Designing a nanobody against a Streptomyces peptidase inhibitor

The target was a peptidase inhibitor from a Streptomyces species, or possibly one domain of that protein.

Target sequence: MTFAVGGVMTTGTAASASTAGQADHGCESGWVCIYQGWEEWAASTPEHKYYRYGTYKFYNEFDIHMAFNNQTGGAKAYLCRNSNGTNCDKLLVADGVYSVNLTPYNSIKLTP

Starting nanobody, numbered sequentially along the chain: EVQLVESGGGLVQAGGSLRLSCVASGITLDGNLVAWYRQPPGNERDWVATIWNDRPRYADSVKGRFTVSRDNAKNTLYLQMNSLEPEDTATYYCWDARYDIWGQGTLVTVSS

Predicted complex (target, then binder):
């Protein structure tokens, strides 16, 4: 006997296909995302996505990028000039979308 | 020629209201991510509000007091600022993310 077909509670299919790409520009709730530029933003194809608190090094990230802080709970993201997450002089606040020149930055740090 | 032109700035008493306008020419704002930033005297340019399509987002410092909107027929971005505080004193800039262009800014001064 096959299980019920018309169930509106088939969460796995609906959740994976339609929500992430359109609602968040490829940046789910709780994440911080970096895009090469407008075309990647419009296509919902972030170059980098970060979730856990900590420091993430950049490798060869130059020139203007778009950044989207979709974190929750007042969490913060900082652009840092040192690769170890120190010398952080650009705060990306939650819900913000930014145009940032990444050339002088060598890491991004996510904090509560 | 592509340009963004802000207007509506001025001197206002604390608790007052202003509406800023950003008129675009040479591009269409519909379908683009557009934002308001502000630069307080002696400080860096800070994000205030973003809108794309019908989805506004706000910095925590202005939530509940500022409203961003877009009139596609007039190709104009608006910022309604209510309950103004002296800390809102800044030059306000309009930004279009698709073309990475800024307006010249409009000065808002909030007196106590």

All structures and binding outcomes here came from computer prediction, and none was measured in an assay.

The first trial swapped D to N at position 100, in the binder's CDR3. This binder was predicted to stick to the target better than the starting design, and it became the baseline, the best design so far. Both side chains hydrogen-bonded to the target's S99. Asparagine has nearly the shape of aspartate without the charge, but the unchanged contact did not explain the gain.

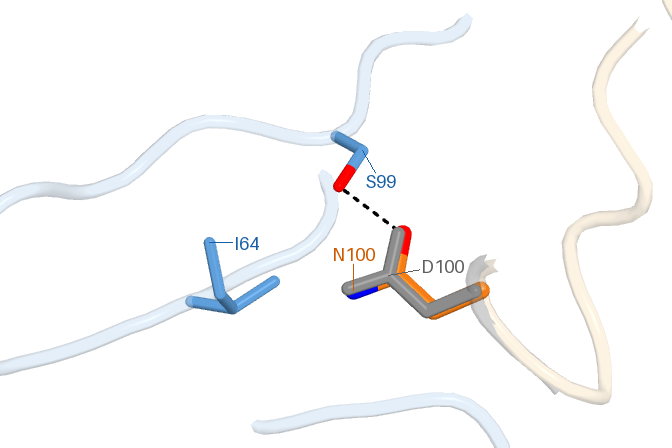
D to N at position 100 near the target's I64 and S99, with the old side chain gray, the new one orange and target residues blue. In every panel, a dashed line is a polar contact in that particular model; only those that persist from model to model count as bonds in the text.

When R was swapped to E at position 55, in CDR2, the binder was expected to bind about equally well. R55 had formed a salt bridge with the target's D24, whereas E55 only grazed the target's A23. Meanwhile, the binder's R57 gained a hydrogen bond to the target's N70, which may have offset the loss. The baseline stayed.

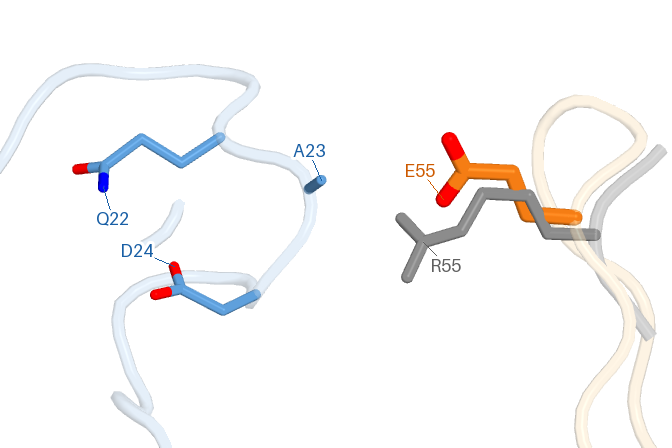
R to E at position 55, with the target's Q22, A23 and D24.

After R to Y at position 57, also in CDR2, predicted affinity fell below the baseline's. R57 had formed salt bridges with the target's D24 and D95 and rested against its F68. The variant could not be placed confidently on the target and was dropped. Tyrosine has no positive charge to offer those acids, a likely reason for the decline.

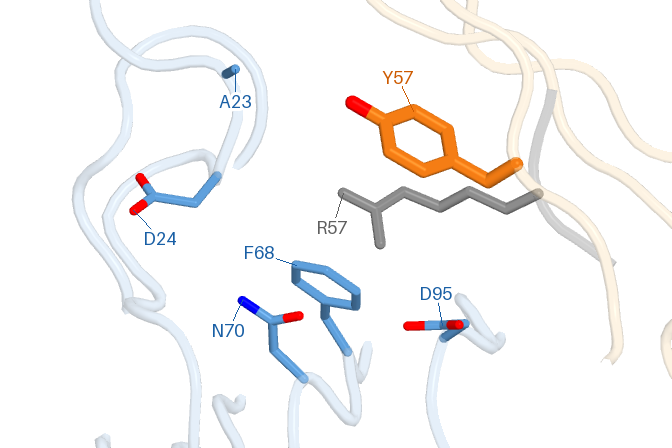
R to Y at position 57, with the target's A23, D24, F68, N70 and D95.

With L to I at position 29, in CDR1, and R to E at position 55, predicted binding held steady. Neither residue at 29 made lasting contact with the target, and E55 again gave up the salt bridge to the target's D24 for a light touch on its A23. Neither swap was kept.

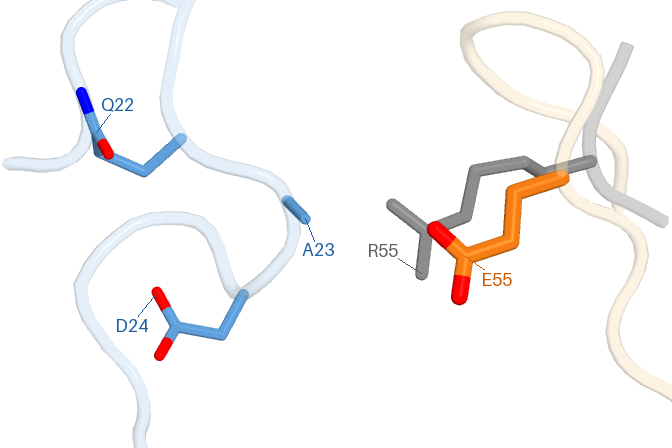
R to E at position 55, beside the target's Q22, A23 and D24.

For R to E at position 55 together with P to A at position 56, the prediction in a word was better. E55 behaved as before, the binder's R57 again reached the target's N70, and neither residue at 56 held a contact. Since E55 alone had been neutral, the comparison pointed to A56, at least alongside E55. Removing proline's ring may have let CDR2 settle more comfortably. Both swaps entered the baseline.

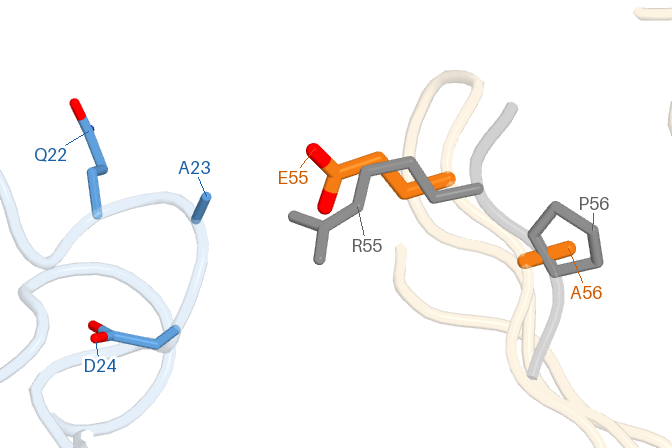
R to E at position 55 and P to A at position 56, with the target's Q22, A23 and D24.

The binder bearing N to D at position 100 was predicted to stick about as well as the baseline. The hydrogen bond to the target's S99 survived this reversal of the first trial, so asparagine's earlier advantage did not appear to be general. N100 stayed.

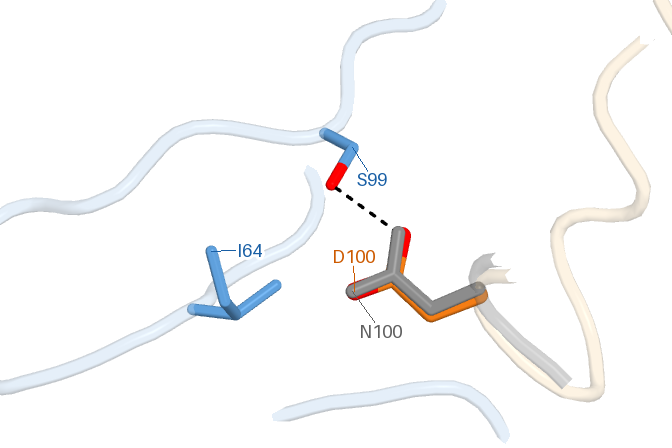
N to D at position 100, with the target's I64 and S99.

When G to L at position 31 and L to M at position 33 were made in CDR1, the binder was expected to bind far worse. G31 had skimmed the target's W38, while L33 had nestled against its W38, W41 and V97. The variant had no reliable pose and was discarded. Added bulk at 31 or a poorer hydrophobic fit at 33 could have been responsible.

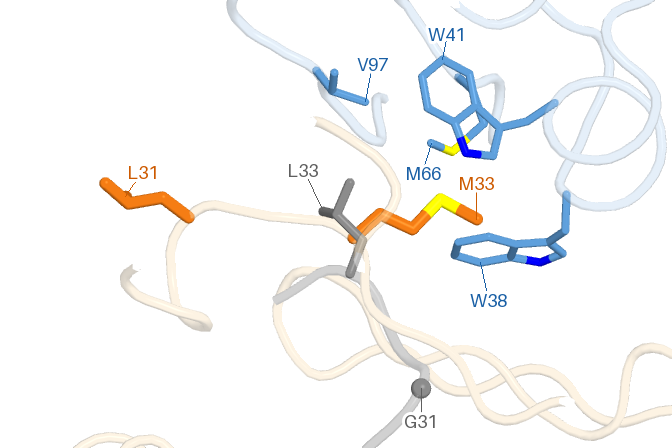
G to L at position 31 and L to M at position 33, with the target's W38, W41, M66 and V97.

After G to I at position 31 and R to S at position 98, in CDR3, predicted affinity was greatly diminished. Both original residues had met the target's W38, G31 lightly and R98 by packing against it. Arginine can lay its long chain and flat charged end along an aromatic ring, which serine cannot. No trustworthy pose emerged, and the pair was dropped with the blame unassigned.

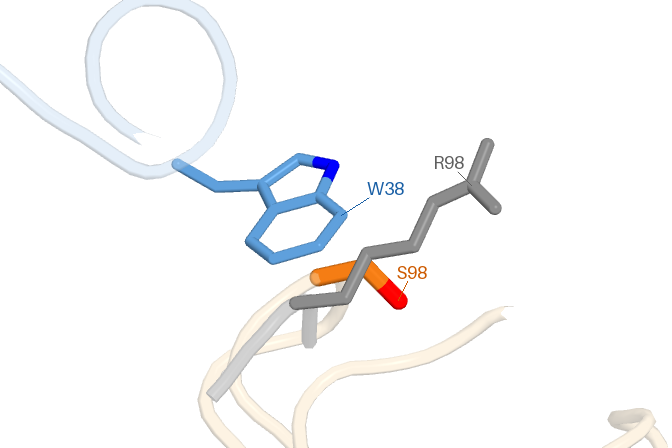
R to S at position 98, with the target's W38.

With G to D at position 31 and R to H at position 98, predicted binding weakened sharply. The same contacts with the target's W38 were at stake, and the binder's placement was again uncertain. Glycine had now been replaced by both greasy and charged residues, but never alone, so its importance remained unproven. The baseline stood.

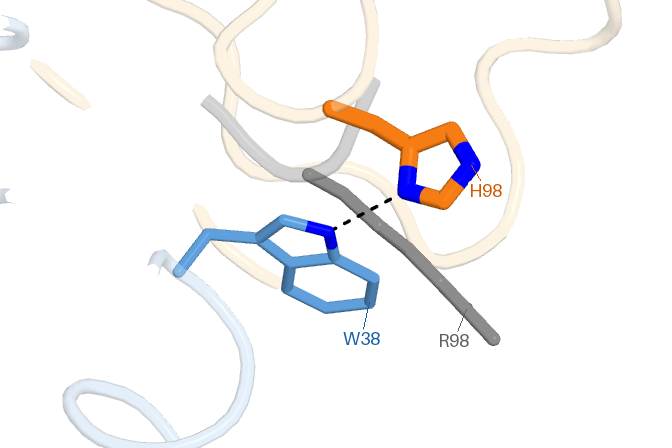
R to H at position 98, with the target's W38.

For W to F at position 52, in CDR2, the computed verdict was much worse. W52 had leaned on the target's H25, and the variant found no dependable pose. Phenylalanine is aromatic too, but it is smaller and lacks the ring NH, so tryptophan's breadth or its hydrogen-bond donor probably mattered. W52 was retained.

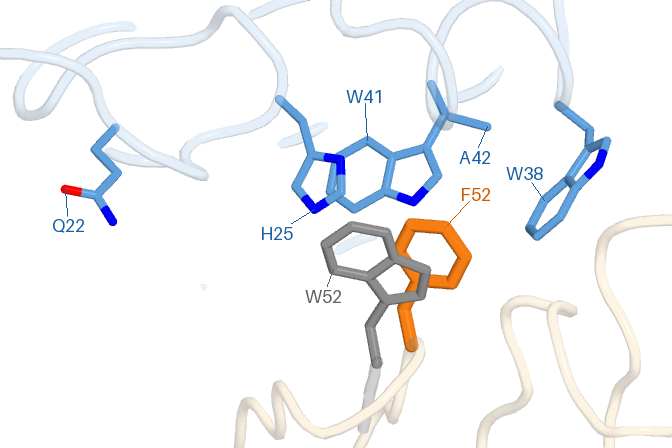
W to F at position 52, with the target's Q22, H25, W38, W41 and A42.

The binder bearing N to Q at position 32, in CDR1, and R to V at position 98 was predicted to stick far worse than the baseline. Q32 lost N32's faint contact with the target's W38, though V98 still lay against that ring. The binder's E55 gained packing and a hydrogen bond with the target's H25, and the backbone of its A56 bonded to the target's Q22. However, the binder's L33 left the target's W38 and V97, and its R57 let go of the target's N70. New polar contacts apparently could not repay those losses, and neither swap was kept.

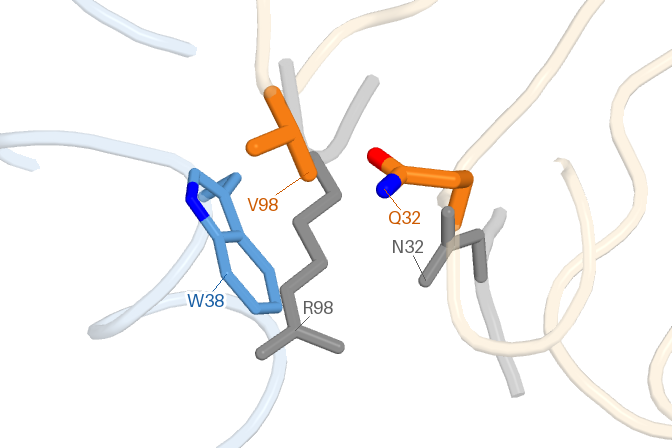
N to Q at position 32 and R to V at position 98, with the target's W38.

When E to D at position 55 and A to I at position 97, in CDR3, were made, the binder was expected to bind much worse. E55 had only brushed the target's A23, but A97 had fitted against its W38 and M66. The variant yielded no convincing pose and was set aside. Crowding by the branched isoleucine was plausible, although neither swap was tested alone.

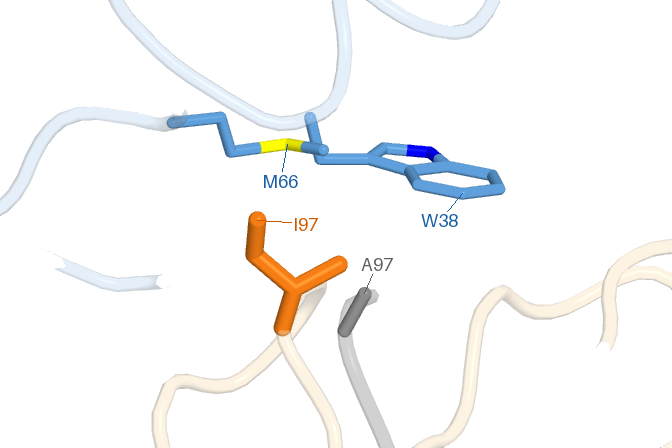
A to I at position 97, with the target's W38 and M66.

After R to F at position 98, predicted affinity dropped steeply. F98 still packed against the target's W38, but the binder's A97 lost that ring, its W95 lost the target's V97, and its R57 lost the target's N70. The binder's W52, E55 and R57 gained contacts with the target's A42, H25 and A23 backbone, respectively. Touching W38 was evidently not enough, and arginine may have held the neighboring contacts in place. R98 stayed.

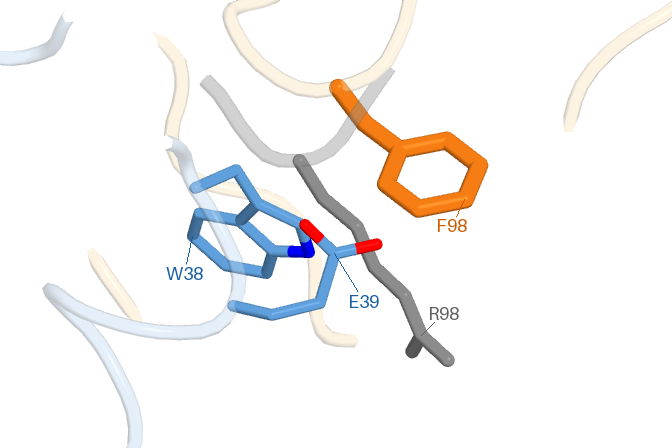
R to F at position 98, with the target's W38 and E39.

With L to I at position 29 and N to G at position 53, in CDR2, predicted binding improved greatly. Neither position held a steady contact before or after. Instead, the binder's W52 gained a hydrogen bond to the backbone of the target's A23 and packed against its W41 and F68, while the binder's R57 left F68. Glycine permits unusual backbone angles and may have let the adjacent tryptophan seat more fully. I29 had shown no benefit earlier, but G53 was never tested alone. The pair became part of the baseline.

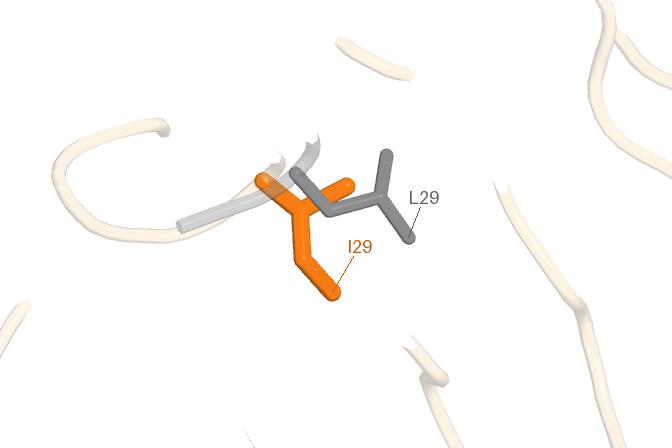
L to I at position 29, with no target residue close enough to be drawn.

For Y to A at position 58, in CDR2, and W to V at position 95, in CDR3, the prediction came down to far worse. Y58 had just reached the target's D95, whereas W95 had covered its Y98 and S99. No reliable pose was found, and the baseline stayed. Losing large rings could have cost interface packing or support within the nanobody.

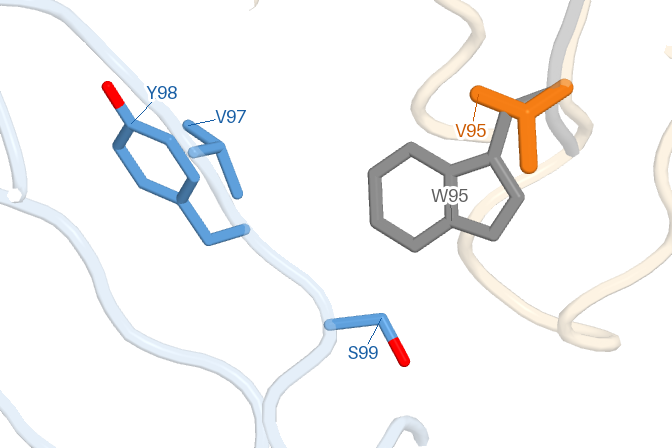
W to V at position 95, with the variant laid onto the earlier design's pose beside the target's V97, Y98 and S99.

The binder bearing R to G at position 98 was predicted to stick far worse than the baseline. Glycine removed the whole side chain that had lain against the target's W38, and the pose became uncertain. This lone swap, also discarded, strengthened the case for arginine here.

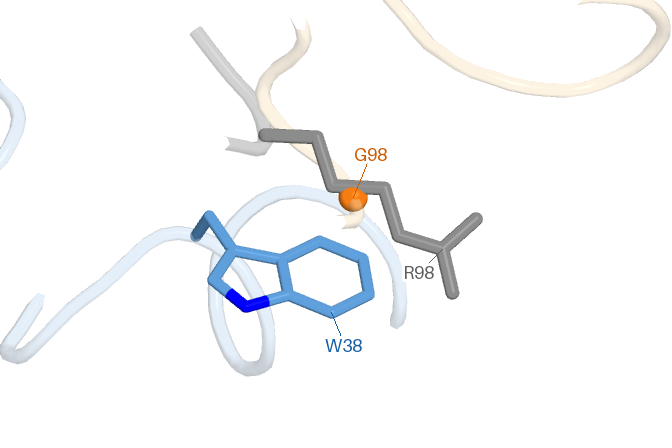
R to G at position 98, with the target's W38.

When L to F was made at position 33, the binder was expected to bind much worse. Leucine had fitted among the target's W38, W41 and V97, while the variant could not be positioned with confidence. Phenylalanine is also hydrophobic, so shape probably mattered as well as greasiness. L33 was kept.

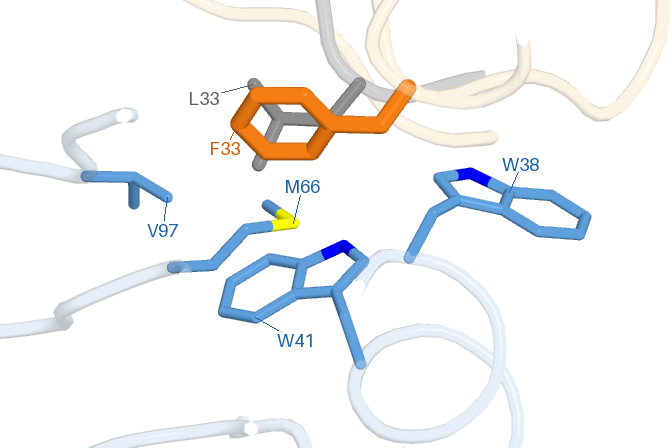
L to F at position 33, with the target's W38, W41, M66 and V97.

After L to F at position 33 and R to K at position 98, predicted affinity was far below the baseline's. Both original residues had packed against the target's W38, and no credible pose remained. The pair was dropped, but F33 alone had already been very costly, so the trial said little about lysine.

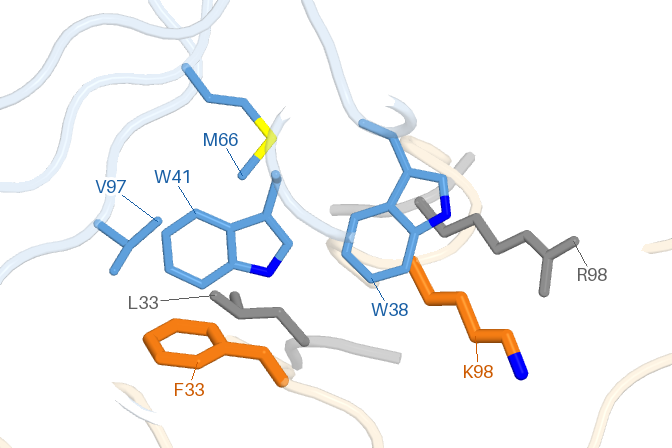
L to F at position 33 and R to K at position 98, with the target's W38, W41, M66 and V97.

With R to K at position 57 and R to H at position 98, predicted binding weakened severely. R57 had hydrogen-bonded to the target's N70 while packing and forming a salt bridge with its D95, and R98 had rested on its W38. The variant lacked a dependable pose and was discarded. Lysine keeps the charge without arginine's broad hydrogen-bonding end, but H98 could equally have caused the decline.

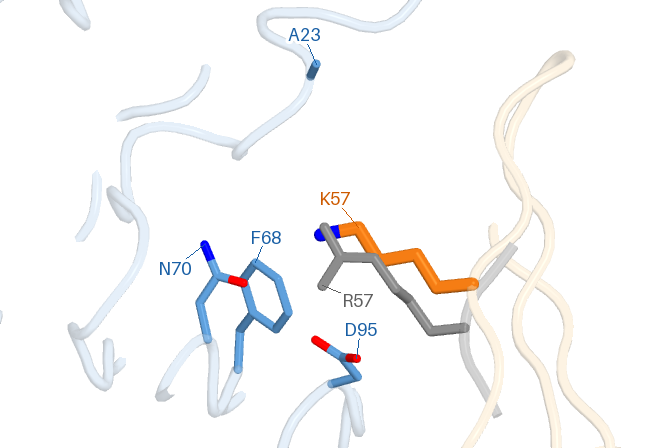
R to K at position 57, with the target's A23, F68, N70 and D95.

The best design overall carried L to I at position 29, N to G at 53, R to E at 55, P to A at 56 and D to N at 100. It was predicted to bind far better than the start, with a confidently modelled interface.

Final sequence: EVQLVESGGGLVQAGGSLRLSCVASGITIDGNLVAWYRQPPGNERDWVATIWGDEARYADSVKGRFTVSRDNAKNTLYLQMNSLEPEDTATYYCWDARYNIWGQGTLVTVSS

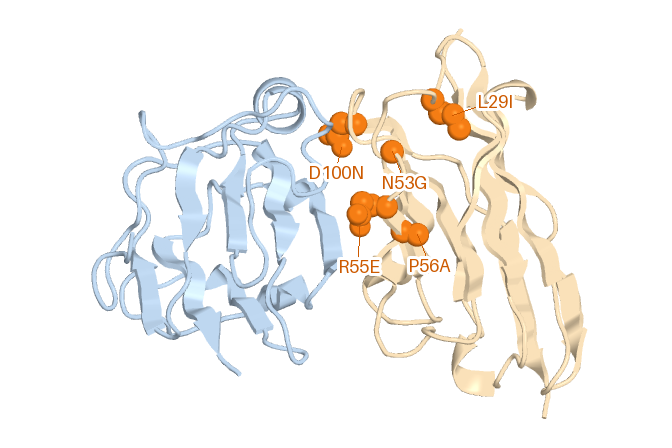
The whole final complex, with the target pale blue, the binder pale orange and the side chains that differ from the start as orange spheres.

The predictions favored a close fit around the target's helical W38 and W41, supplied by the binder's L33, small A97 and long R98. They also favored a broad tryptophan at binder position 52, spanning the target's H25, W41, F68 and V97 and bonding to its A23 backbone. The acidic target residue D95 was met by positive side chains, the binder's R57 and K63.

Along the target's strand from V93 to S99, the modelled interface used the binder's aromatic Y37, W47 and W95, with a polar N or D at binder position 100. Y37, W47 and K63, all in the framework, were never varied.

The predictions argued against phenylalanine at binder positions 33 and 52 and against replacing R57 or R98. More tentatively, since these swaps came in pairs, they discouraged enlarging G31 or A97 or shrinking W95. They favored keeping the main contact residues and adjusting their CDR2 neighbors, where designs with G53 and A56 fared best although neither residue steadily touched the target.